# Mutating a nanobody against glucosyl-3-phosphoglycerate phosphatase

The target is bacterial glucosyl-3-phosphoglycerate phosphatase: MVSLKQKEFYFIRHGQTDHNCGKIEGEHLDIPLNKKGRSQAIAIEPLVTNLPLLLVWSSPLKRAKETADILLHKLSLERVETVEFSECTVAIWEKMREGERAESIESFLQTVTMGLERVLTEKGPSLIIAHGGIYFAICKILGIPTDGIIDNCVPVRFYFDKKEYLWQIGDCT

The starting nanobody, numbered sequentially rather than by an antibody scheme: QVQLVESGGALVQPGGSLRLSCAASGFSLSLNVVRWYRQAPGKEREWVAGMNLLLNTTSYEDSVKGRFTISRDDARNTVYLQMNSLKPEDTAVYYCNVALPENYWGQGTQVTVSS

The predicted pose of the binder on its target:
């Protein structure tokens, strides 16, 4: 039985790429950031520098690693490349959003759960740099209402509200 | 169309038992988190219990732990709240909640515990 510790963490969806609109099915291109994506990451670097981070977990995909490189180049933070936070397929994404039940969705959610358990067990606060599908998966695992829409390079704070006994999303100030 | 329907609320004497149901239509509960809340007249809504159907885990507010039990019936797409050893302070409207793109709530079912 998995028990997720109720510790706050931060999440950032990688910067924009040219294929960010989900045009590719069945093939997984390891696409780098485009010019706008790099600018997005640069723009939020000061905010990230002020977060009380102890550890960073990054998807192994190029667009996430490049985002981390930009955000953290002036910081001496440990970075953990985390395969459990690799983006899902378009088919899994579509099925999850529609509330369908499938073994592929369950397997994907279990994989993300394993990554999230590691994040919450380690000293934090942590920052996760990953993808829209991972954002949705984390919200689903934690029971947070979401439409699955998260903008590129907009930091999100996840925290547990002990009064309401639920996970919530907040802004990073 | 997405719906959550609570049922099973009734008038019962202290020490009695009730089983509430939260039935869903239009989507599967099996990969979601289902929560029970209650609201007594003039009081804030409070969390009672929850079940994460993906992880198959349960949690309970301290005052109901040991008396209330959540269970699932995937075939009926339903979650139950078994309430034993009921006390007058358990009197409230009970709501179930599921985390979808928005917080989705049922209409509530009234539980009254009175001698």
């Amino acid at each position: 039985m998995v028990s997720l510790k109720q510790k706050e963490f931060y999440f950032i969806r990688h910067g924009q790429t040219d294929h960010n609109c989900g045009k590719i099915e069945g093939e997984h291109l390891d696409i780098p950031l485009n010019k706008k994506g790099r600018s997005q990451a640069i723009a939020i670097e000061p905010l990230v520098t002020n977060l009380p981070l102890l550890l960073v977990w990054s998807s192994p995909l190029k667009r996430a690693k490049e985002t981390a490189d930009i955000l953290l180049h002036k910081l001496s933070l440990e970075r953990v490349e985390t395969v459990e936070f690799s983006e899902c397929t378009v088919a899994i994404w579509e099925k999850m959003r529609e509330g369908e039940r499938a073994e592929s969705i369950e397997s994907f959610l279990q994989t993300v759960t394993m990554g999230l358990e590691r994040v919450l067990t380690e000293k934090g606060p942590s920052l996760i740099i990953a993808h829209g599908g991972i954002y949705f998966a984390i919200c689903k695992i934690l029971g947070i209402p979401t439409d699955g829409i998260i903008d590129n390079c907009v930091p999100v704070r996840f925290y547990f509200d002990k009064k309401e006994y639920l996970w919530q999303i907040g802004d990073c100030t | 169309q997405v719906q959550l329907v609570e049922s099973g609320g009734a008038l019962v004497q202290p020490g009695g038992s009730l089983r509430l149901s939260c039935a869903a239509s239009g989507f599967s509960l099996s990969l979601n988190v289902v929560r029970w809340y209650r609201q007594a007249p003039g009081k804030e809504r409070e969390w009672v219990a929850g079940m994460n159907l993906l992880l198959n885990t349960t949690s309970y507010e301290d005052s109901v732990k040991g008396r209330f039990t959540i269970s699932r019936d995937d075939a009926r797409n339903t979650v139950y709240l078994q309430m034993n050893s009921l006390k007058p302070e358990d009197t409230a409207v009970y709501y179930c909640n599921v985390a979808l793109p928005e917080n989705y709530w049922g209409q509530g079912t009234q539980v009254t515990v009175s001698s």

All structures and mutation effects here come from computational prediction, not from measurement.

## Step 1: S30V

What does S30V do to binding? Predicted binding is about unchanged, so the starting design remains the running best.

In the binder's CDR1 loop, S30 rests against target R101 and hydrogen-bonds to it. Valine keeps the contact but has no hydroxyl for the bond, which suggests that this bond contributes little.

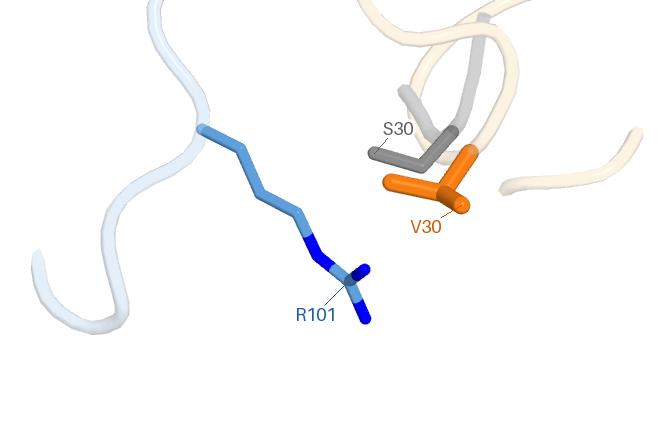
S30V beside target R101, with the old side chain in gray, the new one in orange and the target in blue. Dashes in these pictures mark polar contacts in a single prediction; the description keeps to bonds found in a majority of the models.

## Step 2: S30E, L54R and N103M

Is the variant with S30E, L54R and N103M worth pursuing? No, it is predicted to bind far worse, and is dropped.

Beforehand, binder S30 bonds to target R101, L54 in CDR2 lies against target L109 and I141, and N103 in CDR3 grazes target P145. The mutant cannot be placed reliably, so its contacts are unknown. A charged arginine in that hydrophobic patch is a plausible problem, but no mutation is tested alone.

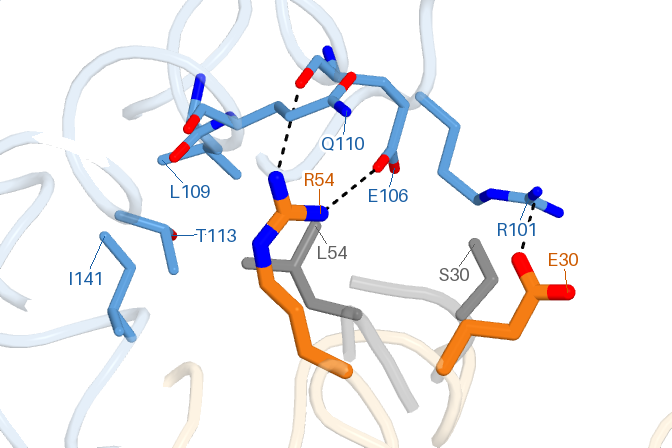
L54R and S30E with target R101, E106, L109, Q110, T113 and I141.

## Step 3: N32E

If N32E is made, does binding suffer? No, predicted binding improves, and this becomes the running best.

In CDR1, N32 hydrogen-bonds to target K140, and glutamate turns that into a salt bridge. Elsewhere, binder T57 loses contact with target M1. Glutamate is both negatively charged and longer than asparagine, so either charge or reach could explain the gain.

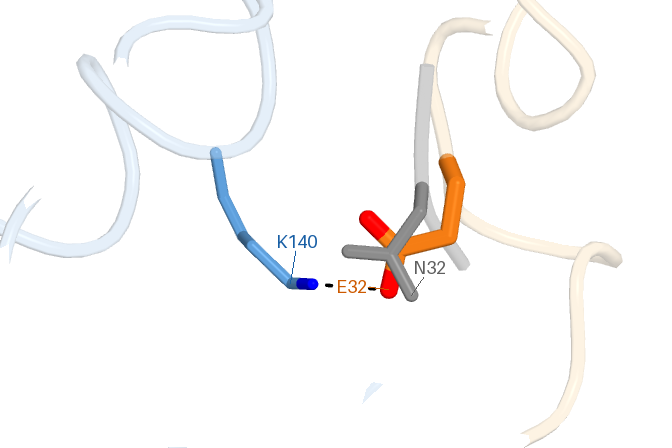
N32E beside target K140.

## Step 4: N52L, L54F and S59I

In which direction do N52L, L54F and S59I push binding? Sharply downward in the prediction, so none is kept.

All three sit in CDR2, where N52 hydrogen-bonds to the backbone of target I141, L54 contacts target L109, and S59 brushes target Y165. No trustworthy arrangement emerges for the mutant complex. Leucine cannot make asparagine's side-chain bond, and phenylalanine may crowd its site, but the blame cannot be assigned.

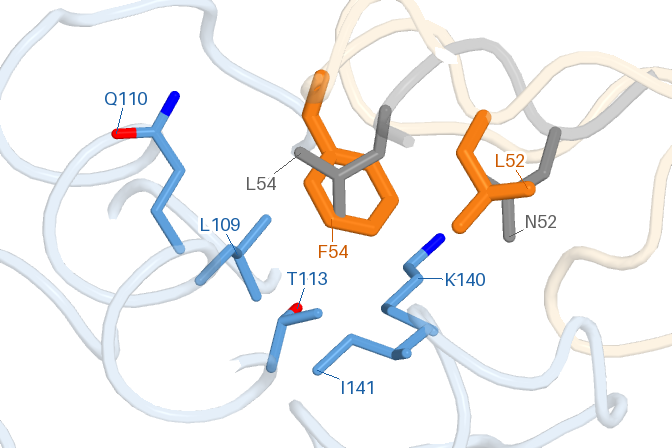
L54F and N52L with target L109, Q110, T113, K140 and I141.

## Step 5: L55N, L100T and P101S

Do L55N, L100T and P101S leave the target bound more firmly than the running best does? No, it is modelled as bound about as firmly, and the mutations are set aside.

In CDR2, L55 contacts target L4 and T113, whereas asparagine only skims target M1. In CDR3, the backbone hydrogen bond with target T146 shifts from position 101 to T100, and S101 meets target D147. The binder also loses S30's bond to target R101 and A99's contact with target G143. These changes may be minor or may offset one another.

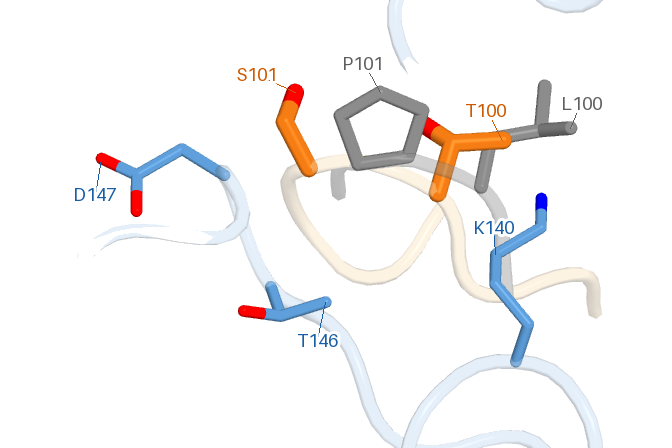
L100T and P101S with target K140, T146 and D147.

## Step 6: R35S

What should we expect of target engagement after R35S? Probably weaker engagement, so R35 stays.

This CDR1 arginine hydrogen-bonds to the backbone of target G143. Serine makes no lasting contact, presumably because it is too short to span the gap. Binder T57 regains target M1, which apparently does not compensate.

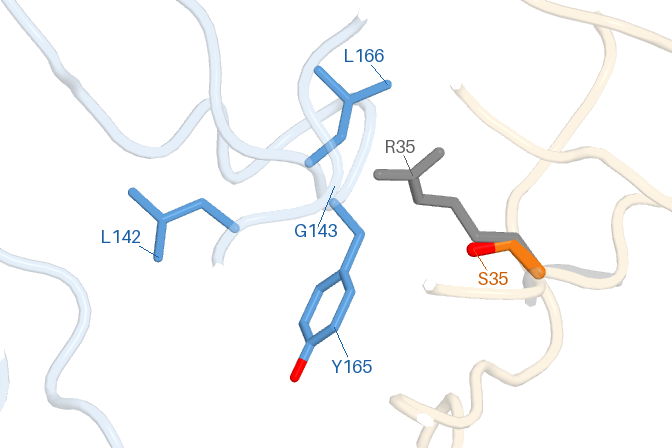
R35S with target L142, G143, Y165 and L166.

## Step 7: E102Y

What consequence does E102Y have for binding? Computed binding becomes weaker, and the mutation is discarded.

E102 in CDR3 has only a glancing contact with target P145, and tyrosine finds no stable partner. Elsewhere, binder S28 gains a backbone hydrogen bond with target G99, while binder L31 and L100 meet target I105 and C139, respectively. The contacts do not explain the decline.

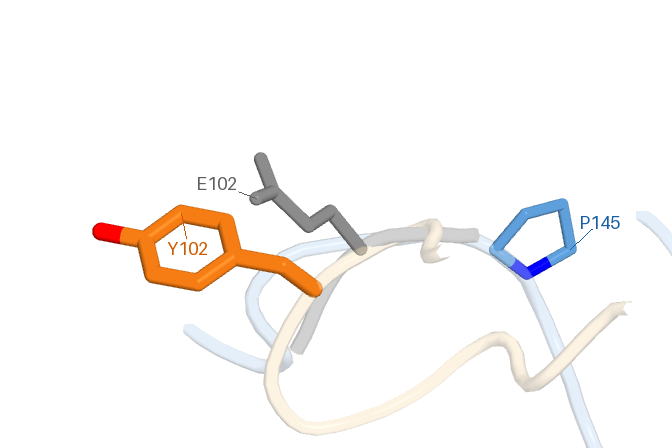
E102Y near target P145.

## Step 8: S30Y, R35K and L54M

Is the combination of S30Y, R35K and L54M worth taking further? No, its predicted binding is much worse, so the running best stands.

Binder Y30 spreads over target E100, R101 and E106 without serine's hydrogen bond, and M54 contacts target L109 and I141. K35 loses the bond to target G143, only grazing it and L166. Binder L31, L55 and A99 also lose target E106, L4 and G143, respectively. Given step 6, replacing R35 is a likely contributor, though the other mutations may share the cost.

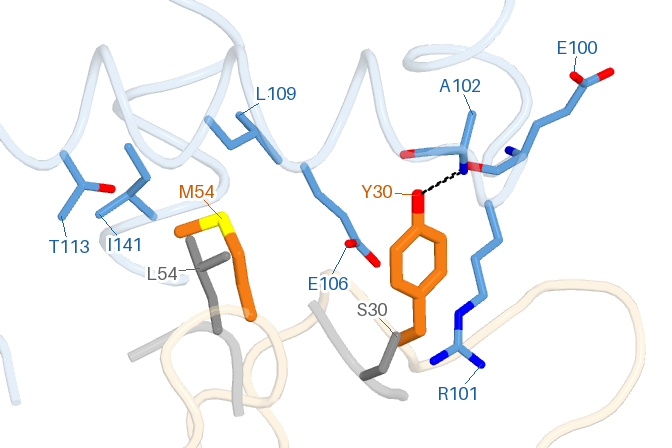
S30Y and L54M with target residues including E100, R101, E106, L109 and I141.

## Step 9: S30G, L55P and P101L

Would binding suffer with S30G, L55P and P101L? No, it is predicted to improve, and all three enter the running best.

G30 gives up the hydrogen bond to target R101, and P55 keeps target T113 but loses L4. L101 lies against target D147, with binder L100 now making the backbone bond to target T146. Binder L54 and T57 gain target E106 and M1, and framework D74 forms a salt bridge with target R101. The new contacts may outweigh the losses, but no single mutation can be credited.

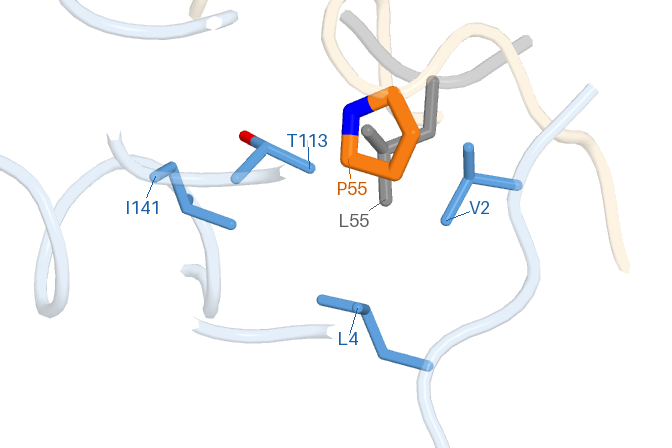
L55P with target V2, L4, T113 and I141.

## Step 10: V33Y

Which way does V33Y move binding? Downward, by prediction, so valine is retained.

V33 in CDR1 sits against target G143. Tyrosine touches target L142 as well, and framework Y37 gains a hydrogen bond to the backbone of target Y165. Added contacts do not account for a loss, but a large ring may fit poorly so close to the target's main chain.

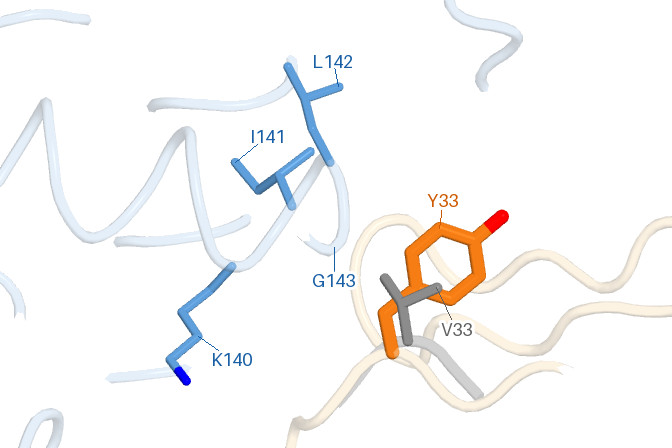
V33Y with target K140, I141, L142 and G143.

## Step 11: L100S

Does the L100S variant hold the target more firmly than the running best? No, the predicted hold is less firm, and L100 stays.

The backbone bond from this CDR3 position to target T146 survives, but neighbouring A99 loses target I144. Leucine's bulk may help seat the loop. Threonine, tolerated within step 5's combination, may supply enough bulk where serine does not.

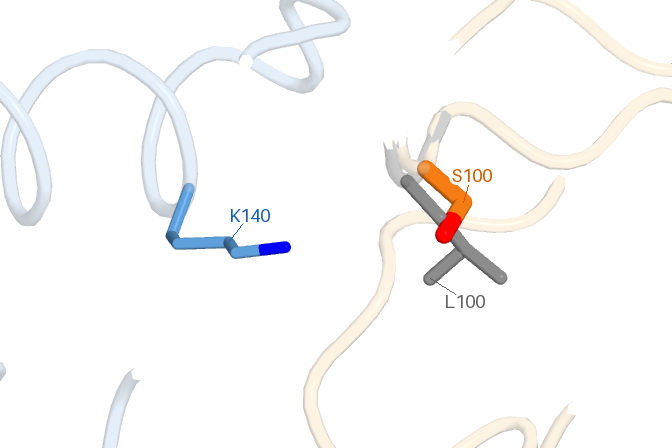
L100S near target K140.

## Step 12: N56G

What is the forecast for target engagement with N56G? Probably no change, and the mutation is not carried forward.

Asparagine and glycine at this CDR2 position both make only marginal contact with target M1, so the side chain seems to do little at the interface.

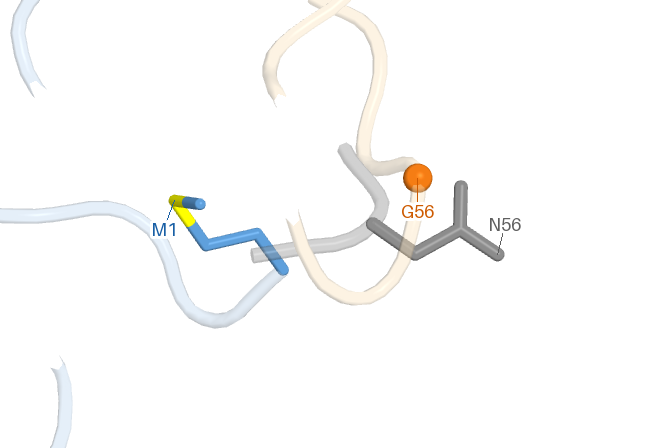
N56G near target M1.

## Step 13: G30A

How does G30A affect binding? Predicted binding is essentially the same, so G30 remains.

Alanine's methyl group restores closer contact with target R101. Binder L54 trades target E106 for T113, while binder L31 and P55 lose target L109 and T113, respectively. As in step 1, the exact way a small residue here meets R101 appears unimportant.

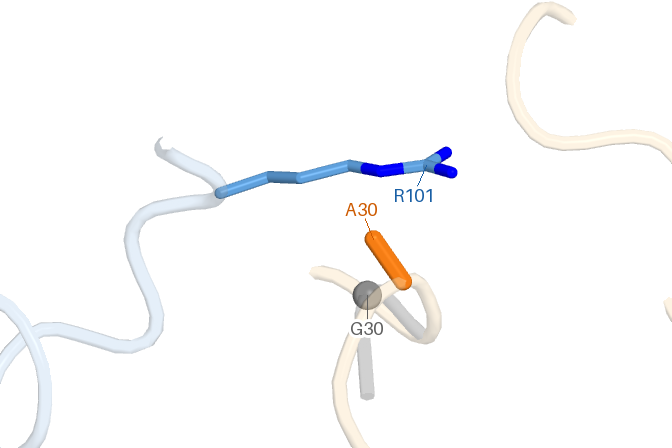
G30A beside target R101.

## Step 14: E32Q

Is E32Q worth pursuing? Not for binding, which is computed to be about unchanged, so E32 is kept.

Glutamine replaces the salt bridge to target K140 with a hydrogen bond. Binder L31 loses target E106 and L109, and P55 loses target T113. Since glutamine has glutamate's length without its charge, the gain in step 3 may owe more to reach than to charge.

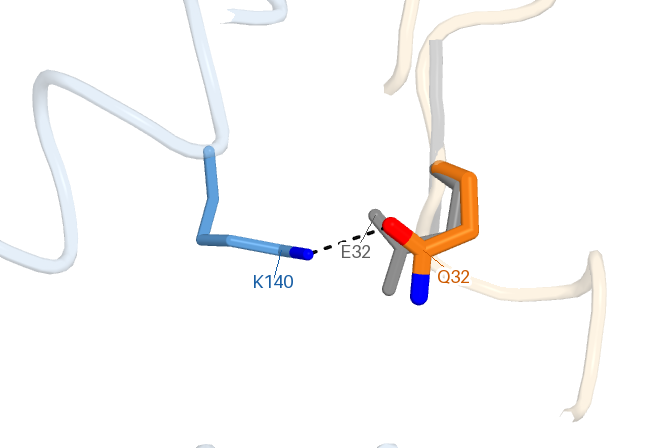
E32Q beside target K140.

## Step 15: V33Q

If V33Q is introduced, does binding suffer? Yes, predicted binding suffers badly, and V33 stays.

Glutamine keeps the contact with target G143 and adds a hydrogen bond to the backbone of target I141, while binder L53 gains target R101. These contacts alone do not explain the drop. Together with V33Y, it suggests a tight site suited to a compact, nonpolar side chain, where burying an amide could cost more than its bond returns.

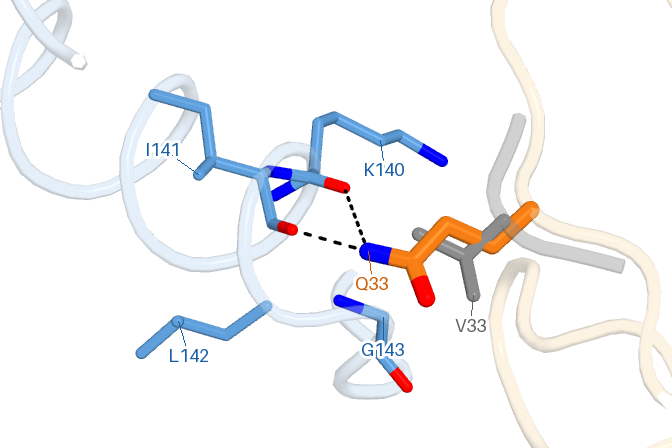
V33Q with target K140, I141, L142 and G143.

## Step 16: P55L

In which direction does P55L push binding? Upward in the prediction, making this the running best.

Restoring the original CDR2 leucine keeps target T113 and recovers target L4, although binder L31, L54 and T57 lose target L109, E106 and M1, respectively. The longer hydrophobic side chain probably fills this patch better, and removing proline may relax the loop. Step 9 may therefore have improved despite its proline.

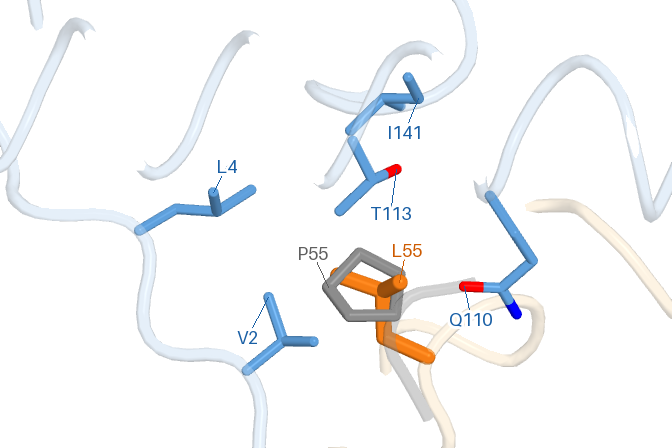
P55L with target V2, L4, Q110, T113 and I141.

## The resulting design

The best design overall comes from step 16. It carries S30G, N32E and P101L, and is predicted to bind far better than the start, with a confidently modelled interface.

Its sequence is: QVQLVESGGALVQPGGSLRLSCAASGFSLGLEVVRWYRQAPGKEREWVAGMNLLLNTTSYEDSVKGRFTISRDDARNTVYLQMNSLKPEDTAVYYCNVALLENYWGQGTQVTVSS

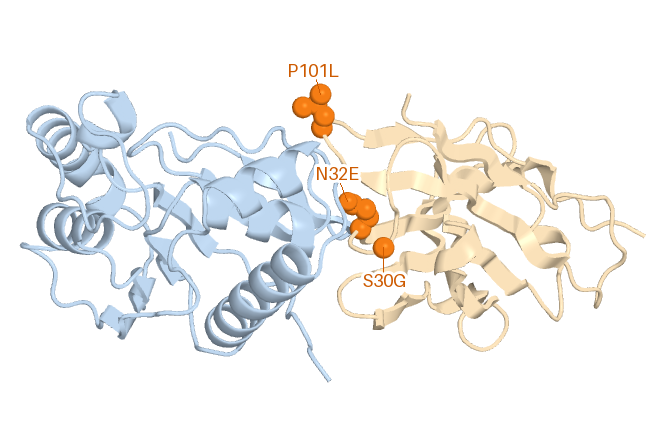
The whole final complex, with the target in pale blue, the binder in pale orange and side chains that differ from the start as orange spheres.

## What this target wants from a binder

The clearest preferences lie along target K140 to G143. The predictions favor glutamate or glutamine at binder position 32 to reach K140, a compact valine at 33 against G143, and a long arginine at 35 to bond with G143's backbone. Binder N52 adds a bond to the backbone of target I141, though it is never tested alone.

On either side, they favor leucines. Binder L55 covers target L4 and T113, and L100 seems to support the CDR3 stretch along target G143 to D147. Binder L54, against target L109 and Q110, and L101, against target D147, have support only from combined mutations. The modelled framework also contributes, with salt bridges from D74 and E44 to target R101 and K163, and W47 against target Y165.

Binder position 30 tolerates several small residues, and 56 tolerates glycine. The predictions argue against bulky or long polar residues at 33, serine at 35 or 100, and tyrosine at 102, even when a mutation adds contacts.